# Designing an antibody Fv against an Ancylomarina HTH domain-containing protein

Target, an HTH domain-containing protein from Ancylomarina (residues written without a prefix): MKQIDFLEKRRQFIELAKKRATGTPKELATKFNIQERVLYRLLESLRTDGLEFRYCRTIRSYYIDE

Starting Fv (heavy chain H: and light chain L:, each numbered sequentially): VH: QVQLVQSGAEVKKPGSSVKVSCKASGGTISSMAISWVRQAPGQGLEWMGWIYPIFDVINYAQKFQGRVIITADESSNTAYMELNSLKSEDTAVYYCAKLNLLLLIKVENGKSGIKNIWGQGTMVTVSS VL: DIVLTQTPLSLPVSLGDQASISCRSSQSLLLSDGFSSLHWYLQKPGQSPKLLIYKVSKRASGVPDRFSGSGSGTDFTLKISRVEAEDLGVYFCSQASKNLPITFGAGTKLELK

Modelled complex:
Amino acid sequence: MKQIDFLEKRRQFIELAKKRATGTPKELATKFNIQERVLYRLLESLRTDGLEFRYCRTIRSYYIDE
Amino acid sequence: QVQLVQSGAEVKKPGSSVKVSCKASGGTISSMAISWVRQAPGQGLEWMGWIYPIFDVINYAQKFQGRVIITADESSNTAYMELNSLKSEDTAVYYCAKLNLLLLIKVENGKSGIKNIWGQGTMVTVSS
Amino acid sequence: DIVLTQTPLSLPVSLGDQASISCRSSQSLLLSDGFSSLHWYLQKPGQSPKLLIYKVSKRASGVPDRFSGSGSGTDFTLKISRVEAEDLGVYFCSQASKNLPITFGAGTKLELK
Repeated sequence: MKQIDFLEKRRQFIELAKKRATGTPKELATKFNIQERVLYRLLESLRTDGLEFRYCRTIRSYYIDE
Repeated sequence: QVQLVQSGAEVKKPGSSVKVSCKASGGTISSMAISWVRQAPGQGLEWMGWIYPIFDVINYAQKFQGRVIITADESSNTAYMELNSLKSEDTAVYYCAKLNLLLLIKVENGKSGIKNIWGQGTMVTVSS
Repeated sequence: DIVLTQTPLSLPVSLGDQASISCRSSQSLLLSDGFSSLHWYLQKPGQSPKLLIYKVSKRASGVPDRFSGSGSGTDFTLKISRVEAEDLGVYFCSQASKNLPITFGAGTKLELK
């Protein structure tokens, strides 16, 4: 993945999570055209950078509390 | 908590190579953006390049293109920087640093501020 | 490459003084989303650099509120309201954007008179 692509996916995740519109992990991985295990590593990298977010099964989305 | 521990000081002759290691603990190296930055004695900081293994990203500053090789080994949780064809001007402290990529985007999250993690530095002296 | 010019290069102070350090960028660091990628590091003697201020004005974890950052576009300032002995060292501004390389200013040494 080129440098710009992963930065853009990290940014896109954050925007979608703020709007509670990521979908399920599988759906999000499909949207990003990556494997689900790569998505979890991307999410781990965001948490390692200090971004706090959670997954809610009821709304079927990741979300960031503001 | 993430920590980066670097290999020890080295003395090298001109024309040789040096390979500095940067071992991560408290996190997985493949999920980190690891930069290499050097500082000549009494001088400022110079970014050499970086690696983000999970995304197969490696970039070098133009000044070092062709002389620097940055790699990572998931099994040992260690990043490496190799600098070839050493000159006396390459005498410096070499740092690895975990870049917090939230610095690159407009995001607010949590009460705690962001921090970057730097290794302790590795002195490389190039002298005949 | 984006060049960062710091002034002054040396800043002699007495403890308790207010200190001000300038960083000027050769290109605007303002992105289309209103974000500016300008950061400040402190390197104390014998230590590795540590992030002090990020995104112009936000304090990194554990940084006291006597440190403040301001500016936009090409002109940025770091202020210390009351210098303490632990604040002595070299201050670097840095830019990190989507375009590489990451660059640093030459540094400002904050030292006792």

All structures and effects described here were predicted by computation, and none was measured in an experiment.

1. The first trial combined H:Ser31Gly + H:Leu101Trp. H:Ser31, in CDR-H1, touched Glu44, while H:Leu101, in CDR-H3, lay against Phe6, Leu7 and Arg10 and made a backbone hydrogen bond to Asp49. The call for this pair was that predicted binding was down. The complex could not be modelled reliably. Tryptophan may have been too bulky, but the glycine could also have been responsible.

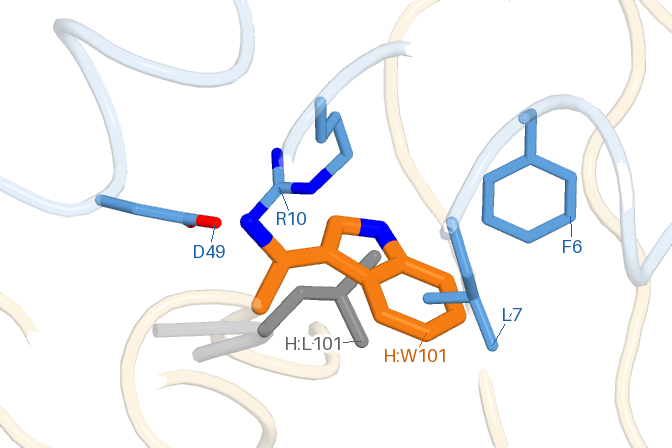
H:Leu101Trp near Phe6, Leu7, Arg10 and Asp49, with the old side chain in gray, the new one in orange and target residues in blue. Here and below, any dashes link polar atoms that lie close in one sampled model; the text goes by what most predictions agree on, which may be fewer bonds.

2. In H:Leu102Lys + L:Lys98Ile, the original CDR-H3 leucine rested on Asp49, and the CDR-L3 lysine had no consistent contact. Our model estimated that the pair greatly diminished binding. No dependable binding geometry emerged, so contacts could not explain the loss or apportion it between the mutations.

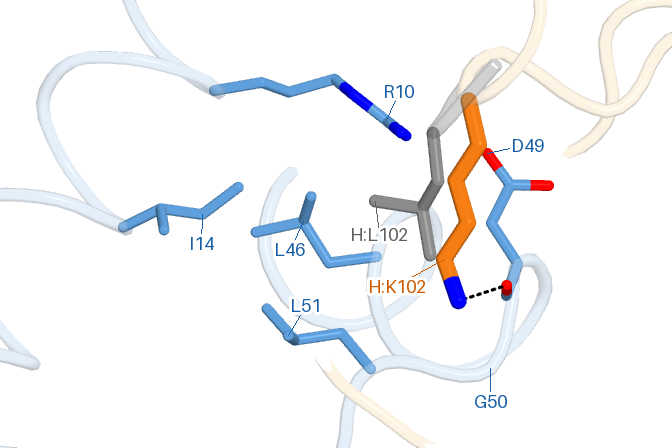
H:Leu102Lys near Ile14, Leu46, Asp49 and Leu51.

3. H:Leu101Asp replaced the leucine that met Phe6, Leu7 and Arg10. Under this mutation, predicted binding was far worse, and the starting design remained the parent sequence. The geometry was again uncertain. A carboxylate was probably ill suited to a partly hydrophobic site close to the acidic Asp49, despite the neighbouring arginine.

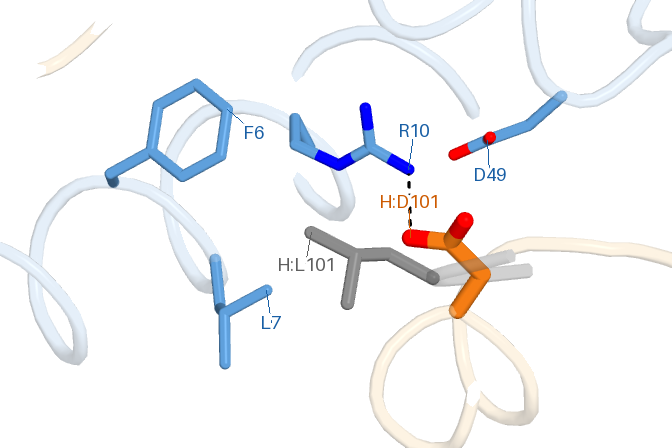
H:Leu101Asp near Phe6, Leu7, Arg10 and Asp49.

4. H:Tyr52Glu replaced a CDR-H2 ring that leaned on Phe6. Here the prediction was that binding was up, and the variant became the parent sequence. Glutamate kept the Phe6 contact and formed a salt bridge with Arg10, while H:Ser31 gained hydrogen bonds to Glu44 and Ser45. The likely benefit was a negative charge within reach of the arginine.

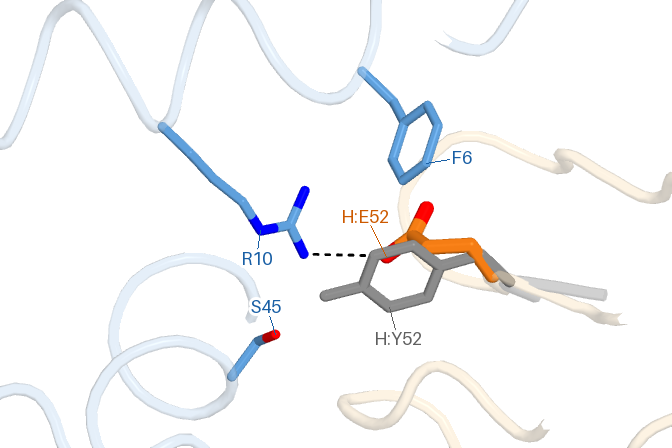
H:Tyr52Glu with Phe6, Arg10 and Ser45.

5. Next came H:Ser31Thr + L:Asp33Glu. The serine was hydrogen-bonded to Glu44 and, through the backbone, to Ser45; the CDR-L1 aspartate had no lasting partner. Our model estimated that the pair boosted binding, and both mutations were carried forward. Threonine lost the Glu44 hydrogen bond but nestled against Arg41, Glu44 and Ser45. Glutamate, one methylene longer than aspartate, reached Arg11 in a salt bridge. Either change could have supplied the gain.

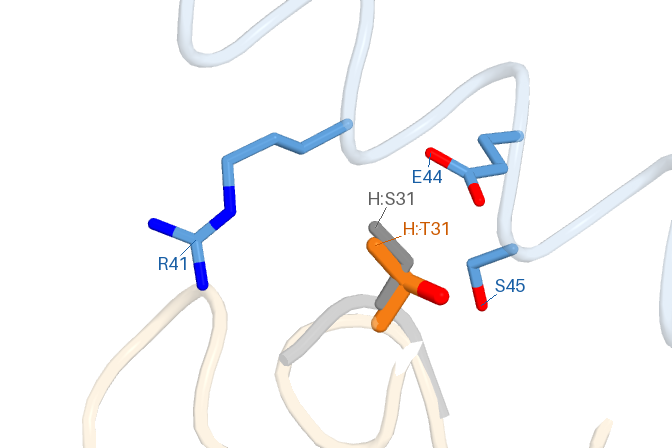
H:Ser31Thr with Arg41, Glu44 and Ser45.

6. H:Ile105Tyr altered a CDR-H3 residue then touching Leu7, Arg10 and Arg11. With this mutation, computed binding was better, and tyrosine entered the parent sequence. It retained those neighbours, extended to Ile14 and hydrogen-bonded to the Leu7 backbone. Nearby, H:Lys106 gained a backbone hydrogen bond to Lys18. Tyrosine probably suited this helical face because it offered both a broad nonpolar surface and a polar tip.

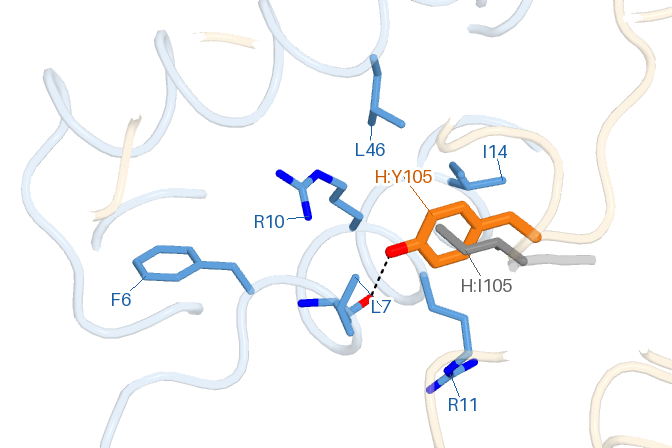
H:Ile105Tyr with Leu7, Arg10, Arg11 and Ile14.

7. H:Tyr105Asn put a small amide in place of the ring spanning Leu7, Arg10, Arg11 and Ile14. The call was a steep fall in predicted binding, so tyrosine stayed. Asparagine touched only Ile14, and the salt bridge from H:Glu52 to Arg10 also disappeared. Hydrogen-bonding capacity apparently did little without the ring's reach and surface.

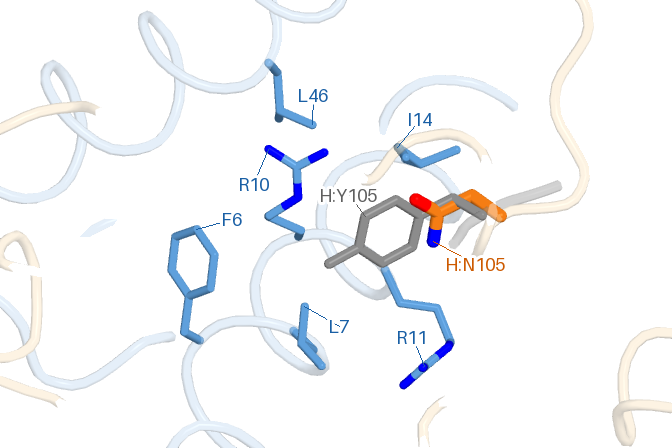
H:Tyr105Asn with Leu7, Arg10, Arg11 and Ile14.

8. H:Tyr105Arg exchanged the same ring, with its hydrogen bond to Leu7, for a long cationic side chain. Our model estimated that this sharply diminished binding, and it was not kept. Arginine contacted only Arg11. Its flexible chain presumably covered the helix poorly, and its charge was an awkward match for Arg10 and Arg11.

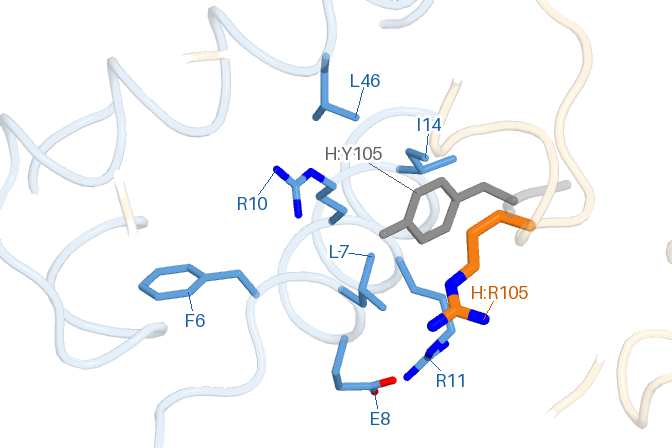
H:Tyr105Arg with Leu7, Arg10, Arg11 and Ile14.

9. H:Leu102Phe enlarged a residue that by now lay along Asp49, Gly50 and Leu51. Under this mutation, predicted binding was much worse, and leucine was retained. Phenylalanine reached Ile14 and Leu46 while still touching Asp49 and Leu51, but H:Tyr105 lost its hydrogen bond to Leu7, and H:Leu101 left Ser45. The ring may have gained its contacts by displacing well-seated neighbours.

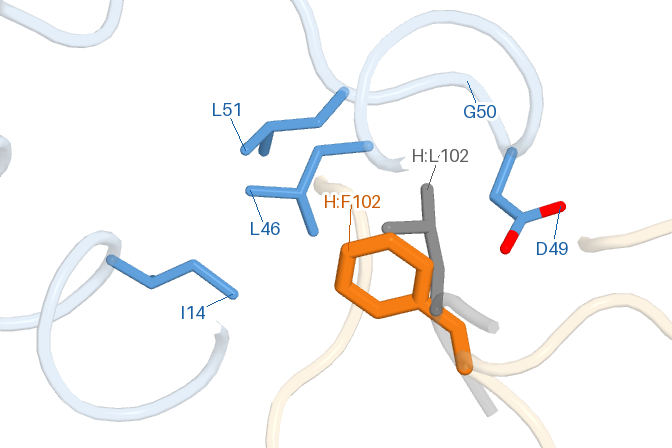
H:Leu102Phe with Ile14, Leu46, Asp49, Gly50 and Leu51.

10. H:Tyr105Leu + H:Asn109Thr changed the tyrosine lying between Leu7 and Ile14, together with a CDR-H3 asparagine that merely grazed Gly50. The call for the pair was that predicted binding was down, leaving the parent sequence unchanged. The Fv shifted on the target. Leucine met only Leu7 and Arg10, without the hydrogen bond, and threonine just brushed Ile14, Leu51 and Ile64. Loss of the ring was a plausible cause, although this trial did not isolate it.

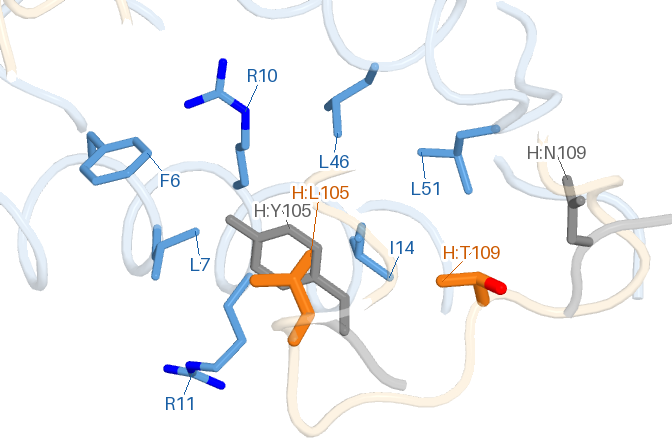
H:Tyr105Leu + H:Asn109Thr with Leu7, Arg10, Arg11, Ile14 and Leu51.

11. In H:Phe55Val + L:Glu33Asn, the original CDR-H2 phenylalanine sat against Phe6, Val38 and Leu42, and the glutamate touched Arg11, though without a salt bridge in this parent. Our model estimated that the pair left binding about the same, and it was not adopted. Valine kept Phe6 and Leu42 but lost Val38, while asparagine only skimmed Glu15. Unless the two effects cancelled, a smaller hydrophobic residue was adequate at H:55.

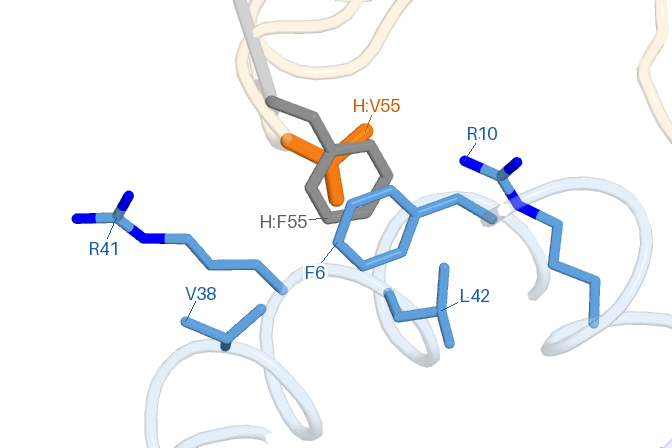
H:Phe55Val with Phe6, Val38 and Leu42.

12. H:Ile54Pro + L:Lys98Tyr replaced a CDR-H2 isoleucine resting on Arg41 and a lysine that now touched Leu7 and formed a salt bridge with Glu8. With this pair, predicted binding was better, and both joined the parent sequence. Proline stayed against Arg41 and added a backbone hydrogen bond to it, while H:Pro53 gained one to Arg10. Tyrosine gave up the lysine's partners for Arg11, and L:Glu33 regained its salt bridge there. Proline may have set the loop in a favorable shape, and tyrosine may have helped by removing a positive charge near Arg11, but their shares could not be separated.

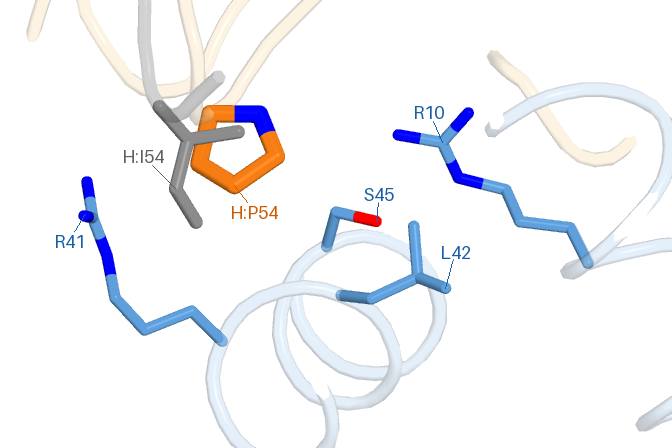
H:Ile54Pro with Arg10, Arg41, Leu42 and Ser45.

13. L:Tyr98Phe + L:Leu100His altered CDR-L3 residues that contacted Arg11 and Leu7, respectively. The prediction was that binding was down, and neither was kept. Phenylalanine lay against Leu7 instead of Arg11, and histidine found no stable partner. The cost could have come from removing the hydroxyl, from placing a more polar residue near Leu7, or from both.

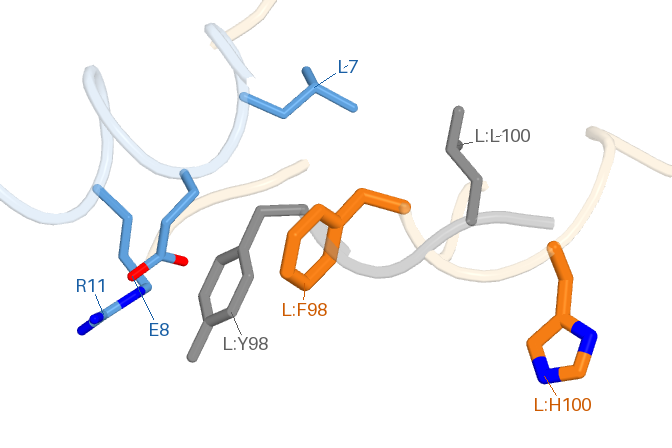
L:Tyr98Phe + L:Leu100His with Leu7, Glu8 and Arg11.

14. H:Tyr105Ile restored the starting residue where tyrosine now touched Leu7, Arg10, Arg11, Ile14 and Leu46. Our model estimated that the reversion greatly diminished binding, so the parent sequence stood. Isoleucine reached only Leu7 and Arg10, the Leu7 hydrogen bond was lost, and the Fv moved. As with leucine, hydrophobicity alone seemed unable to replace tyrosine's length and hydroxyl.

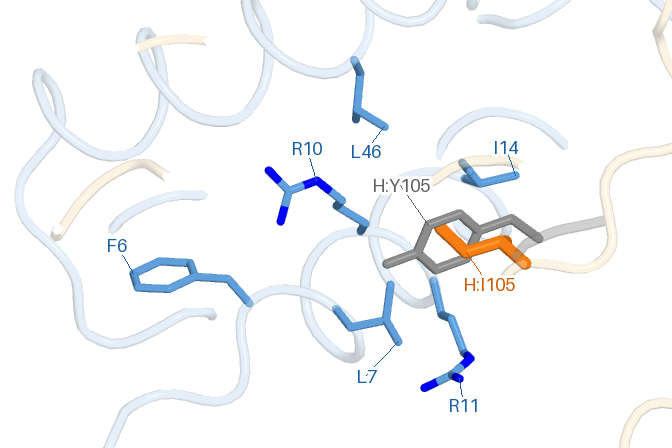
H:Tyr105Ile with Leu7, Arg10, Arg11, Ile14 and Leu46.

15. H:Glu52Tyr + L:Glu33Asn removed the carboxylates paired with Arg10 and Arg11, respectively. Under this pair, predicted binding was far worse, and it was set aside. The Fv shifted, tyrosine met Phe6 and hydrogen-bonded to Ser45, and asparagine made no consistent contact. Both salt bridges vanished, as did the backbone hydrogen bonds of H:Pro53 and H:Pro54. Trials 4 and 11 pointed to H:52 as the likelier source of the loss, although they used different parents.

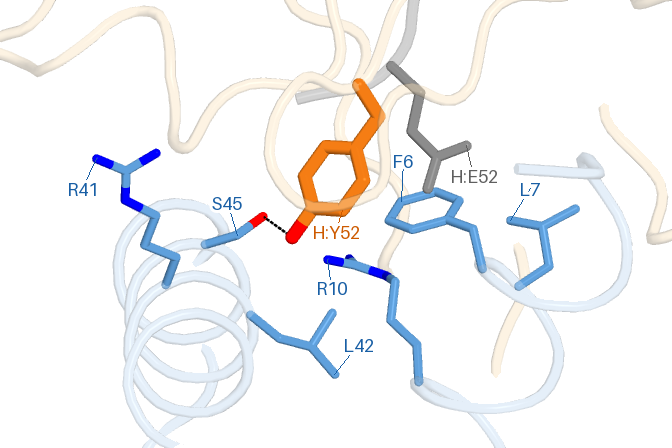
H:Glu52Tyr with Phe6, Leu7, Arg10 and Ser45.

The best design was that of trial 12, carrying H:Ser31Thr + H:Tyr52Glu + H:Ile54Pro + H:Ile105Tyr + L:Asp33Glu + L:Lys98Tyr. It was predicted to bind far better than the starting Fv, with a confidently modelled interface.

Final sequence: VH: QVQLVQSGAEVKKPGSSVKVSCKASGGTISTMAISWVRQAPGQGLEWMGWIEPPFDVINYAQKFQGRVIITADESSNTAYMELNSLKSEDTAVYYCAKLNLLLLYKVENGKSGIKNIWGQGTMVTVSS VL: DIVLTQTPLSLPVSLGDQASISCRSSQSLLLSEGFSSLHWYLQKPGQSPKLLIYKVSKRASGVPDRFSGSGSGTDFTLKISRVEAEDLGVYFCSQASYNLPITFGAGTKLELK

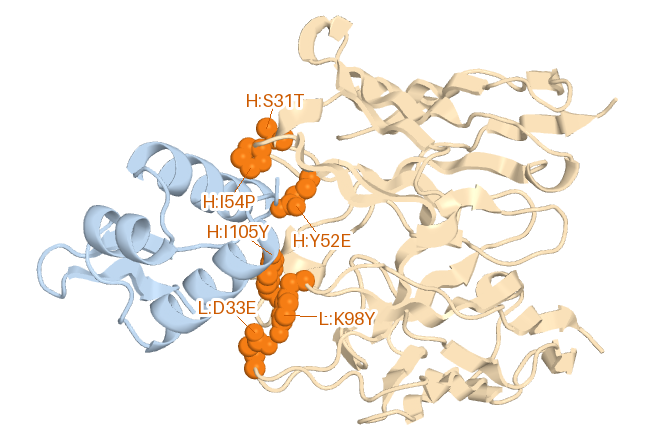
The final complex, with the target in pale blue, the binder in pale orange and side chains that differ from the start as orange spheres.

The predictions favored a binder that covered the target's hydrophobic helical surface and answered its arginines with acidic residues. The clearest preferences were tyrosine at H:105, spanning Leu7 to Ile14 and hydrogen-bonding to the Leu7 backbone, and glutamate at H:52, paired with Arg10. Leucine was preferred at H:101 and H:102, beside Asp49, which also engaged H:Lys98 and H:Asn100. H:55 supplied a hydrophobic partner for Phe6, with some apparent latitude in size.

Support was less direct for H:Pro54 at Arg41, for L:Glu33 and L:Tyr98 at Arg11, and for L:Leu100 at Leu7, since these were changed only in pairs. The same held for H:Thr31, which had no steady contact in the final complex.

The predictions disfavored aliphatic, small polar or cationic replacements at H:105, aspartate at H:101, phenylalanine at H:102, and removal of both arginine-facing glutamates. Tryptophan at H:101 and lysine at H:102 were also suspect, although neither was tried alone.